Q: What is the target, and where is its site?

A: It is a maleylpyruvate isomerase N-terminal domain-containing protein from Streptomyces. The site spans several helices, nearby loops and a short strand.

Q: The target's sequence is: MDCGVPRELLDDLTAEFDSLRTLVPSGTNLRLPTPAVGWDVGAGVSHLIGCDLLAEEAVGAPGEFRRARPATDVGPAELLEGHITARKDLPMERLRQEWADAFAAMLRAFTSSRREQRVPWFGRR

The starting minibinder, of 66 residues, is: LSISSPFSVFITMQVLSLILAISASGDKEKIEKTRKKFKEFSKDPEEVDEVVDETLEELKEYLKNT

In silico complex, binder last:
Amino acid sequence: MDCGVPRELLDDLTAEFDSLRTLVPSGTNLRLPTPAVGWDVGAGVSHLIGCDLLAEEAVGAPGEFRRARPATDVGPAELLEGHITARKDLPMERLRQEWADAFAAMLRAFTSSRREQRVPWFGRR
Amino acid sequence: LSISSPFSVFITMQVLSLILAISASGDKEKIEKTRKKFKEFSKDPEEVDEVVDETLEELKEYLKNT
């Protein structure tokens, strides 16, 4: 029975996650700039946390995904800004823990998914 | 909301996660390697292109309006 995302792609993502975490250890200054204009390291990590959680909810908890977004027209990029704002005051150690937890949850959701599964997601507009 | 597949969600998430690479020096190499790899695993490569391009466009508009 095929996973909803090919295993090779999930393994690649896991390797990228592990590699990226070594670049931002617990002592990293969250205020360092990133190539994304207006984002510091903390915002970058918070964005990644948001990506993981958004995917996890859509695939692993679709009822909750639908309930959380009943009246919004915003796309995924704008919605992810809320994750940055919500975590702007967290120290790096907490941010790294939430990131690891979100990644693990997202990976479990994809690993448990099925290729033919129908999930809610943002529209084509 | 629309109906989608886990693979399309994965594609969108990956593109959103690569925002830093998209912003750095305009380097598109990583995005194009990722798109090519997604197509290797898809029965509908046009759908891969649509999802990737729509997500990139949304990211560009979002970052432009920061």

How are its variants judged?

A: Each step makes replacements in the incumbent, the best binder so far, and is compared with it. All structures and binding effects here are computed, not observed.

Q: Ser5Tyr and Glu58Tyr change a loop serine grazing target Gln117 and Val119, and a third-helix glutamate against target Gly75, Pro76 and Ala77. Is the variant predicted to bind less well than the incumbent?

A: Yes, it is predicted to bind far less well. No reliable pose emerges, so contacts cannot explain why.

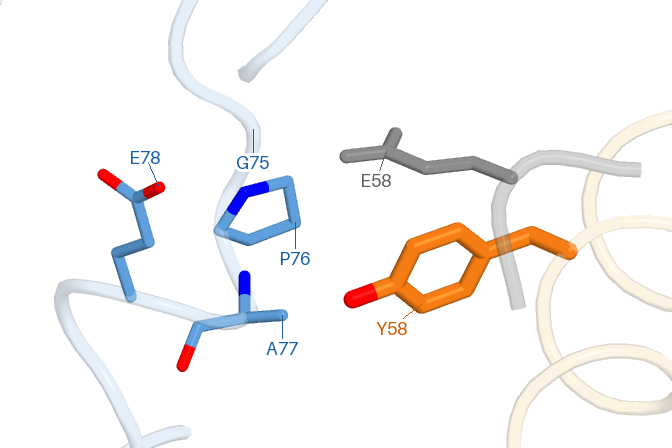
Glu58Tyr near target Gly75, Pro76 and Ala77, with the old side chain gray, the new orange and target residues blue. Throughout, dashed lines are the polar contacts of just the one model drawn; a bond that most other predictions lack is treated as absent in the text.

Q: Strand residue Ser2 shares a backbone hydrogen bond with target Trp121, and first-helix Phe7 touches target Pro6 and Leu9. What affinity change is expected from Ser2Val with Phe7Thr?

A: A decrease is expected. Val2 keeps the bond, while Thr7 hydrogen-bonds to target Gly4 but leaves Leu9. Lost nonpolar contact may matter, though neither replacement is isolated.

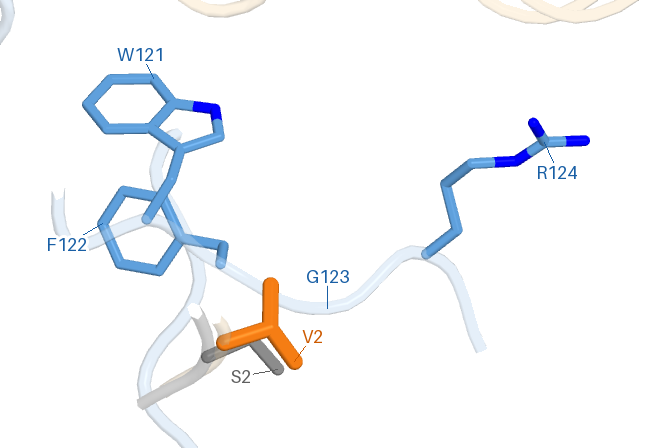
Ser2Val beside target Trp121 and Gly123.

Q: Gln14 grazes target Leu13, and second-helix Phe41 covers target Pro6, Glu8 and Leu9. Is Gln14Phe with Phe41Arg expected to bind less or more avidly?

A: Far less avidly, by prediction, with no dependable pose. Arginine may suit that partly nonpolar patch poorly, but either replacement could be responsible.

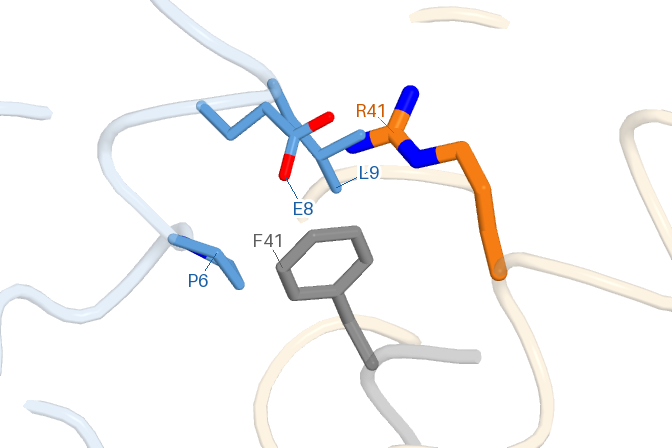
Phe41Arg, overlaid on the earlier pose, near target Pro6, Glu8 and Leu9.

Q: Lys30Leu changes a lysine salt-bridged to target Glu16, and Phe41Met changes that same phenylalanine. Can the pair be regarded as beneficial?

A: No, it is predicted to be very detrimental, and the pose is uncertain. Losing the charge pair, the ring or both may be the cause.

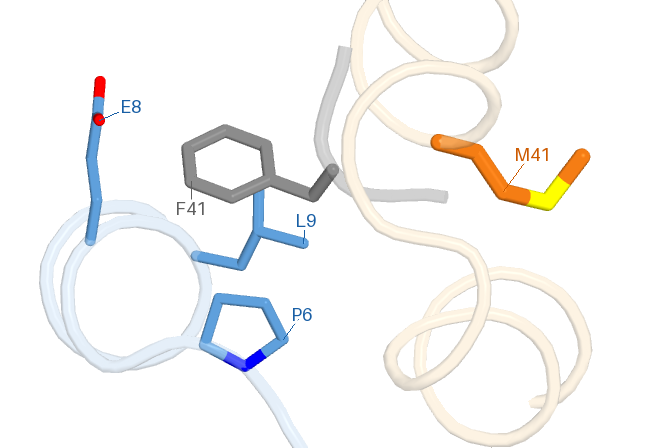
Phe41Met, overlaid on the earlier pose, near target Pro6, Glu8 and Leu9.

Q: First-helix Val9 sits among target Ala55, Val59, Phe110 and Trp121. Is the Val9Trp variant expected to bind less well?

A: Yes, it is predicted to bind much less well, with no trustworthy placement. Tryptophan is probably too large for this pocket.

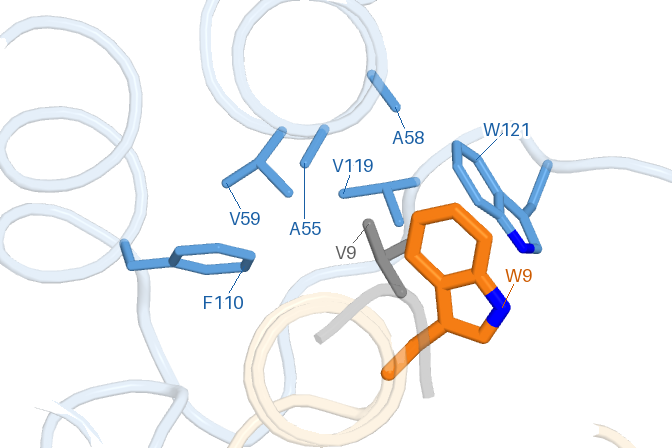
Val9Trp, overlaid on the earlier pose, among target Ala55, Val59, Phe110 and Trp121.

Q: Ser4 pairs its backbone with target Val119 and touches Trp121, while Phe7 lies on target Pro6 and Leu9. What affinity change is expected from Ser4Leu with Phe7Met?

A: None to speak of is expected. Leu4 keeps the pairing and Met7 still touches target Leu9, which may suffice. The starting design remains the incumbent.

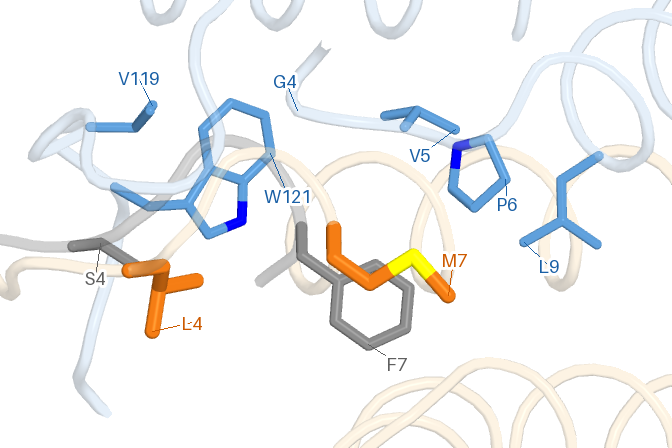
Ser4Leu and Phe7Met with target Pro6, Leu9, Val119 and Trp121.

Q: Is Ser2Leu, at the position paired with target Trp121, predicted to bind less or more avidly?

A: About equally, as modelled. The backbone bond persists, and a new contact with target Gly123 apparently adds little.

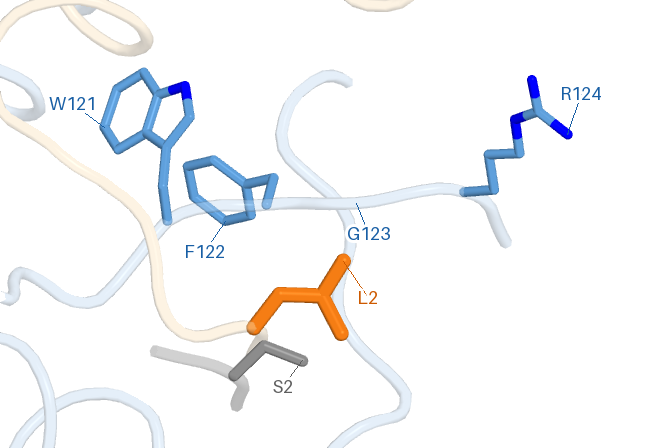
Ser2Leu beside target Trp121 and Gly123.

Q: First-helix Ala21 has no steady target contact. Can Ala21Asp be regarded as beneficial?

A: Yes, it is predicted to help, and the variant becomes the incumbent. Asp21 lies against target Glu16, a like charge, so its own contacts don't explain the gain. Small shifts may contribute: binder Met13 now reaches target Phe110, and binder Gln14 settles on target Leu13.

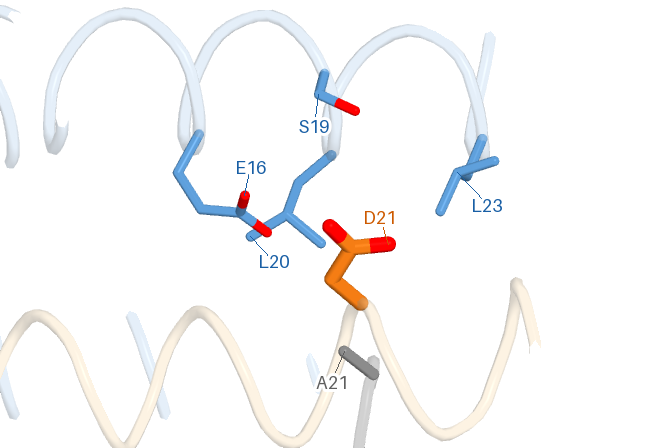
Ala21Asp near target Glu16 and Leu20, with the old binder overlaid on the new pose.

Q: Terminal Thr66 brushes target Gly38, Trp39 and Glu81. Is the Thr66Val variant predicted to bind less well?

A: No, comparable binding is predicted. Valine rests on target Gly38, probably too peripheral a contact to matter, and is not kept.

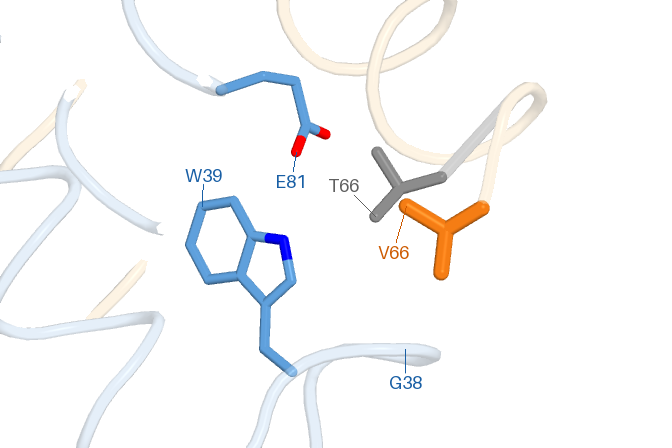
Thr66Val near target Gly38, Trp39 and Glu81.

Q: First-helix Ala24 just reaches target Leu23, and third-helix Leu59 skims target Trp39 and His47. What affinity change is expected from Ala24Leu with Leu59Asn?

A: A large increase is expected, and both carry forward. Leu24 presses against target Leu23, while Asn59 only grazes target His47. Binder Leu20 also gains contact with target Leu20 and Gly44. Fuller hydrophobic packing is a plausible reason, though this step cannot divide the credit.

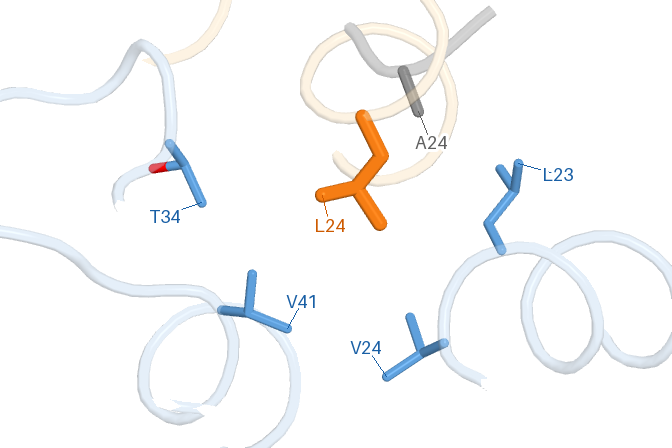
Ala24Leu near target Leu23, Val24, Thr34 and Val41.

Q: Neighboring binder Ser23 touches target Pro35. Is Ser23Ile expected to bind less or more avidly?

A: Far more avidly, by prediction, making it the incumbent. Isoleucine meets target Thr34, Ala36 and Trp39, probably burying loop surface that a small polar serine cannot.

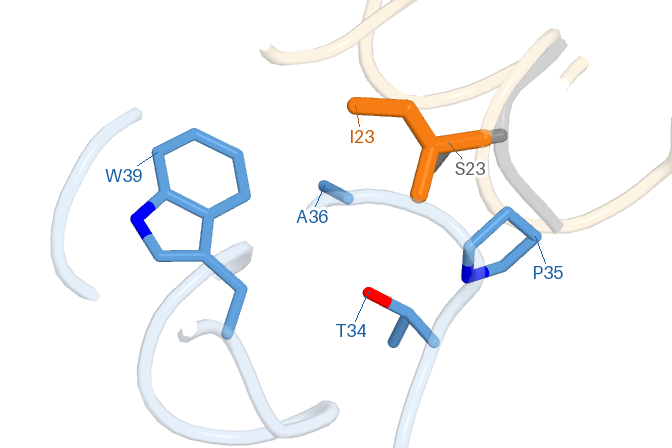
Ser23Ile with target Thr34, Pro35, Ala36 and Trp39.

Q: First-helix Phe10 nestles among target Val5, Leu9, Leu10, Leu13 and Phe110, and binder Leu20 meets target Leu20, Gly44 and Leu48. Is Phe10Leu with Leu20Ile beneficial?

A: No, it is predicted to be inconsequential, and the incumbent stays. Both positions keep their partners and Ile20 adds target Trp39, suggesting that similar hydrophobic side chains serve.

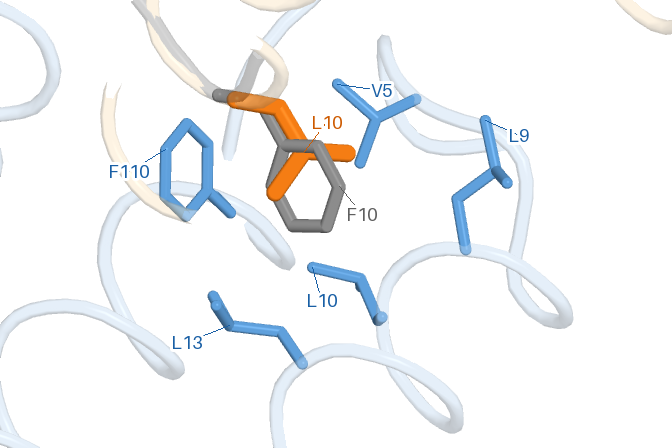
Phe10Leu among target Val5, Leu9, Leu10, Leu13 and Phe110.

Q: First-helix Ser17 lightly touches target Leu13, Glu16, Leu20 and Leu48, and third-helix Tyr62 rests on target Ala36 and Trp39. Is Ser17Lys with Tyr62Leu expected to bind less well?

A: No, comparable binding is expected, and neither is kept. Leu62 retains both partners. Lys17 lies along target Leu13, Leu20, Leu48 and Phe103 and forms a salt bridge with Asp52, but the cost of burying its charge may cancel the gain.

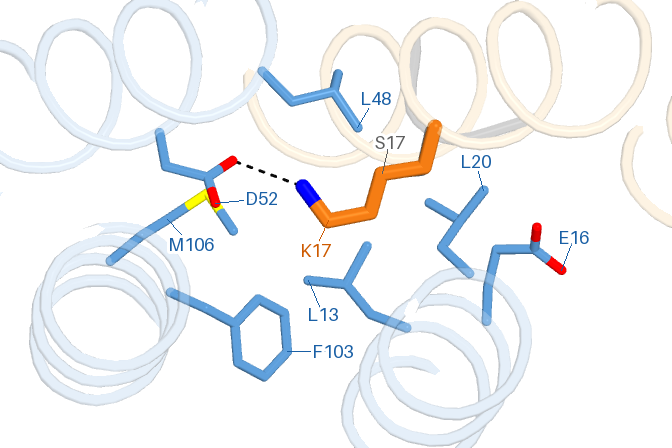
Ser17Lys among target Leu13, Leu20, Leu48, Asp52 and Phe103.

Q: What affinity change is expected from Ser2Asn, where the backbone bonds to target Trp121?

A: A large decrease is expected. Asn2 has no steady target contact. Since valine and leucine both preserve the bond, the cause may be asparagine's lower preference for strands rather than its size.

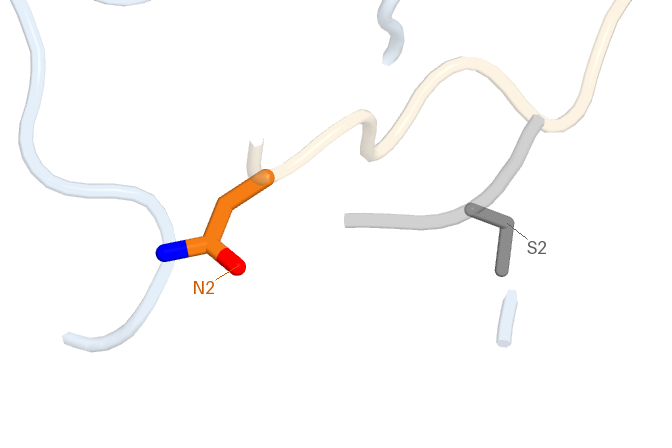
Ser2Asn, with the old binder overlaid on the new pose.

Q: Binder Leu24 leans on target Leu23. Is Leu24Ala predicted to bind less or more avidly?

A: Less avidly, as modelled. Alanine still touches target Leu23, but binder Ile23 loses target Thr34 and binder Ser25 loses target Leu23. This isolates a contribution from the leucine, whose bulk probably seats this end of the helix.

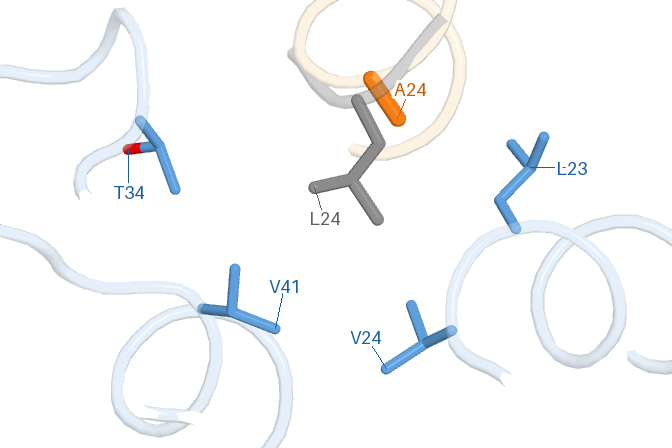
Leu24Ala near target Leu23, Val24, Thr34 and Val41.

Q: In the first helix, Pro6 touches target Ser113, Gln117 and Val119, and Leu16 touches target Cys51. Is Pro6Arg with Leu16Tyr beneficial?

A: No, it is predicted to be very detrimental. The pose changes: Arg6 grazes target Pro33 and Pro35, while Tyr16 sits among target Leu13, Phe17 and Leu48 and hydrogen-bonds to Asp52. One or both larger residues may not fit the earlier arrangement.

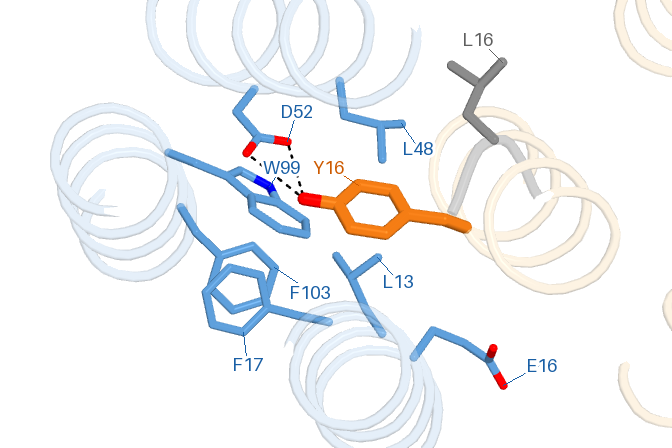
Leu16Tyr among target Leu13, Phe17, Leu48, Asp52 and Phe103.

Q: Val9 occupies the pocket of target Ala55, Val59, Phe110 and Trp121, and third-helix Glu54 forms a salt bridge with target Arg124. Is Val9Ala with Glu54Ile predicted to bind less well?

A: No, comparable binding is predicted, and the incumbent stays. Ala9 keeps only target Phe110, and Ile54 scarcely reaches target Arg124. New contacts elsewhere, such as binder Thr12 against target Trp121, may compensate.

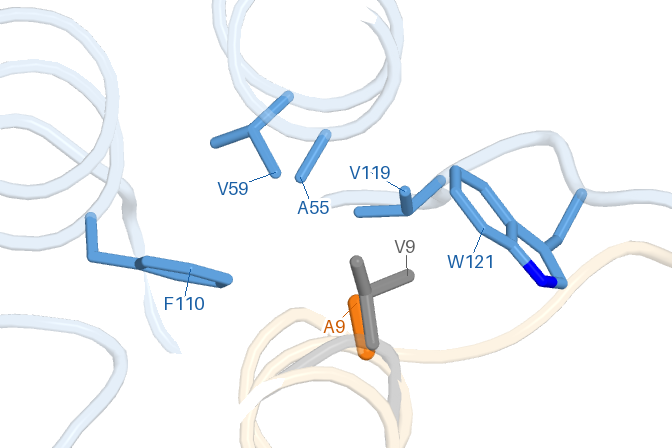
Val9Ala among target Ala55, Val59, Phe110 and Trp121.

Q: What affinity change is expected from Phe10Leu alone, amid target Val5, Leu9, Leu10, Leu13 and Phe110?

A: None to speak of is expected. Leucine reaches the same residues, so the aromatic ring seems dispensable.

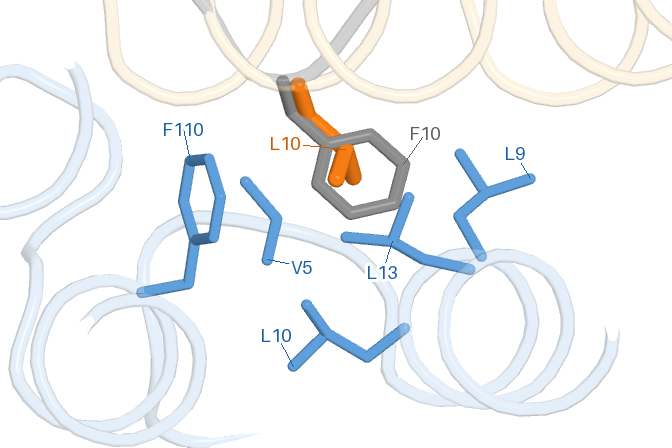
Phe10Leu with target Val5, Leu9, Leu10, Leu13 and Phe110.

Q: Which design ranks best overall?

A: The one carrying Ala21Asp, Ser23Ile, Ala24Leu and Leu59Asn, predicted to bind far better than the start and with a confidently modelled interface: LSISSPFSVFITMQVLSLILDIILSGDKEKIEKTRKKFKEFSKDPEEVDEVVDETLEENKEYLKNT

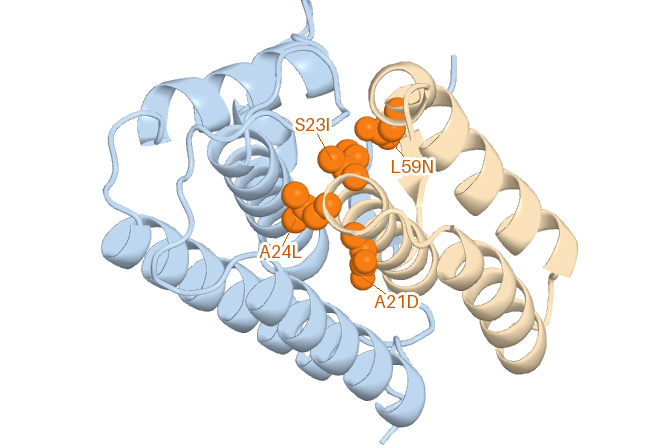
The whole complex, target pale blue and binder pale orange, with side chains that differ from the start as orange spheres.

Q: What does this target want from a binder?

A: The predictions favor a short strand whose positions 2 and 4 pair with the backbone of target Trp121 and Val119, followed by a helix with a hydrophobic face. That face suits a small side chain at 9, phenylalanine or leucine at 10, and leucine or isoleucine at 20, with Met13 between them. The clearest packing gains are isoleucine at 23, against target Trp39 and its loop, and leucine at 24, against target Leu23. Aspartate at 21 is favored for unclear reasons.

In the second helix, the best design keeps Phe41 over target Pro6 and Leu9, and Lys30 and Lys37 facing target Glu16, Glu8 and Asp12. The predictions disfavor tryptophan at 9 and asparagine at 2. Replacements at 5 and 58, 2 and 7, 14 and 41, 30 and 41, or 6 and 16 also call for caution, although those losses come only from pairs.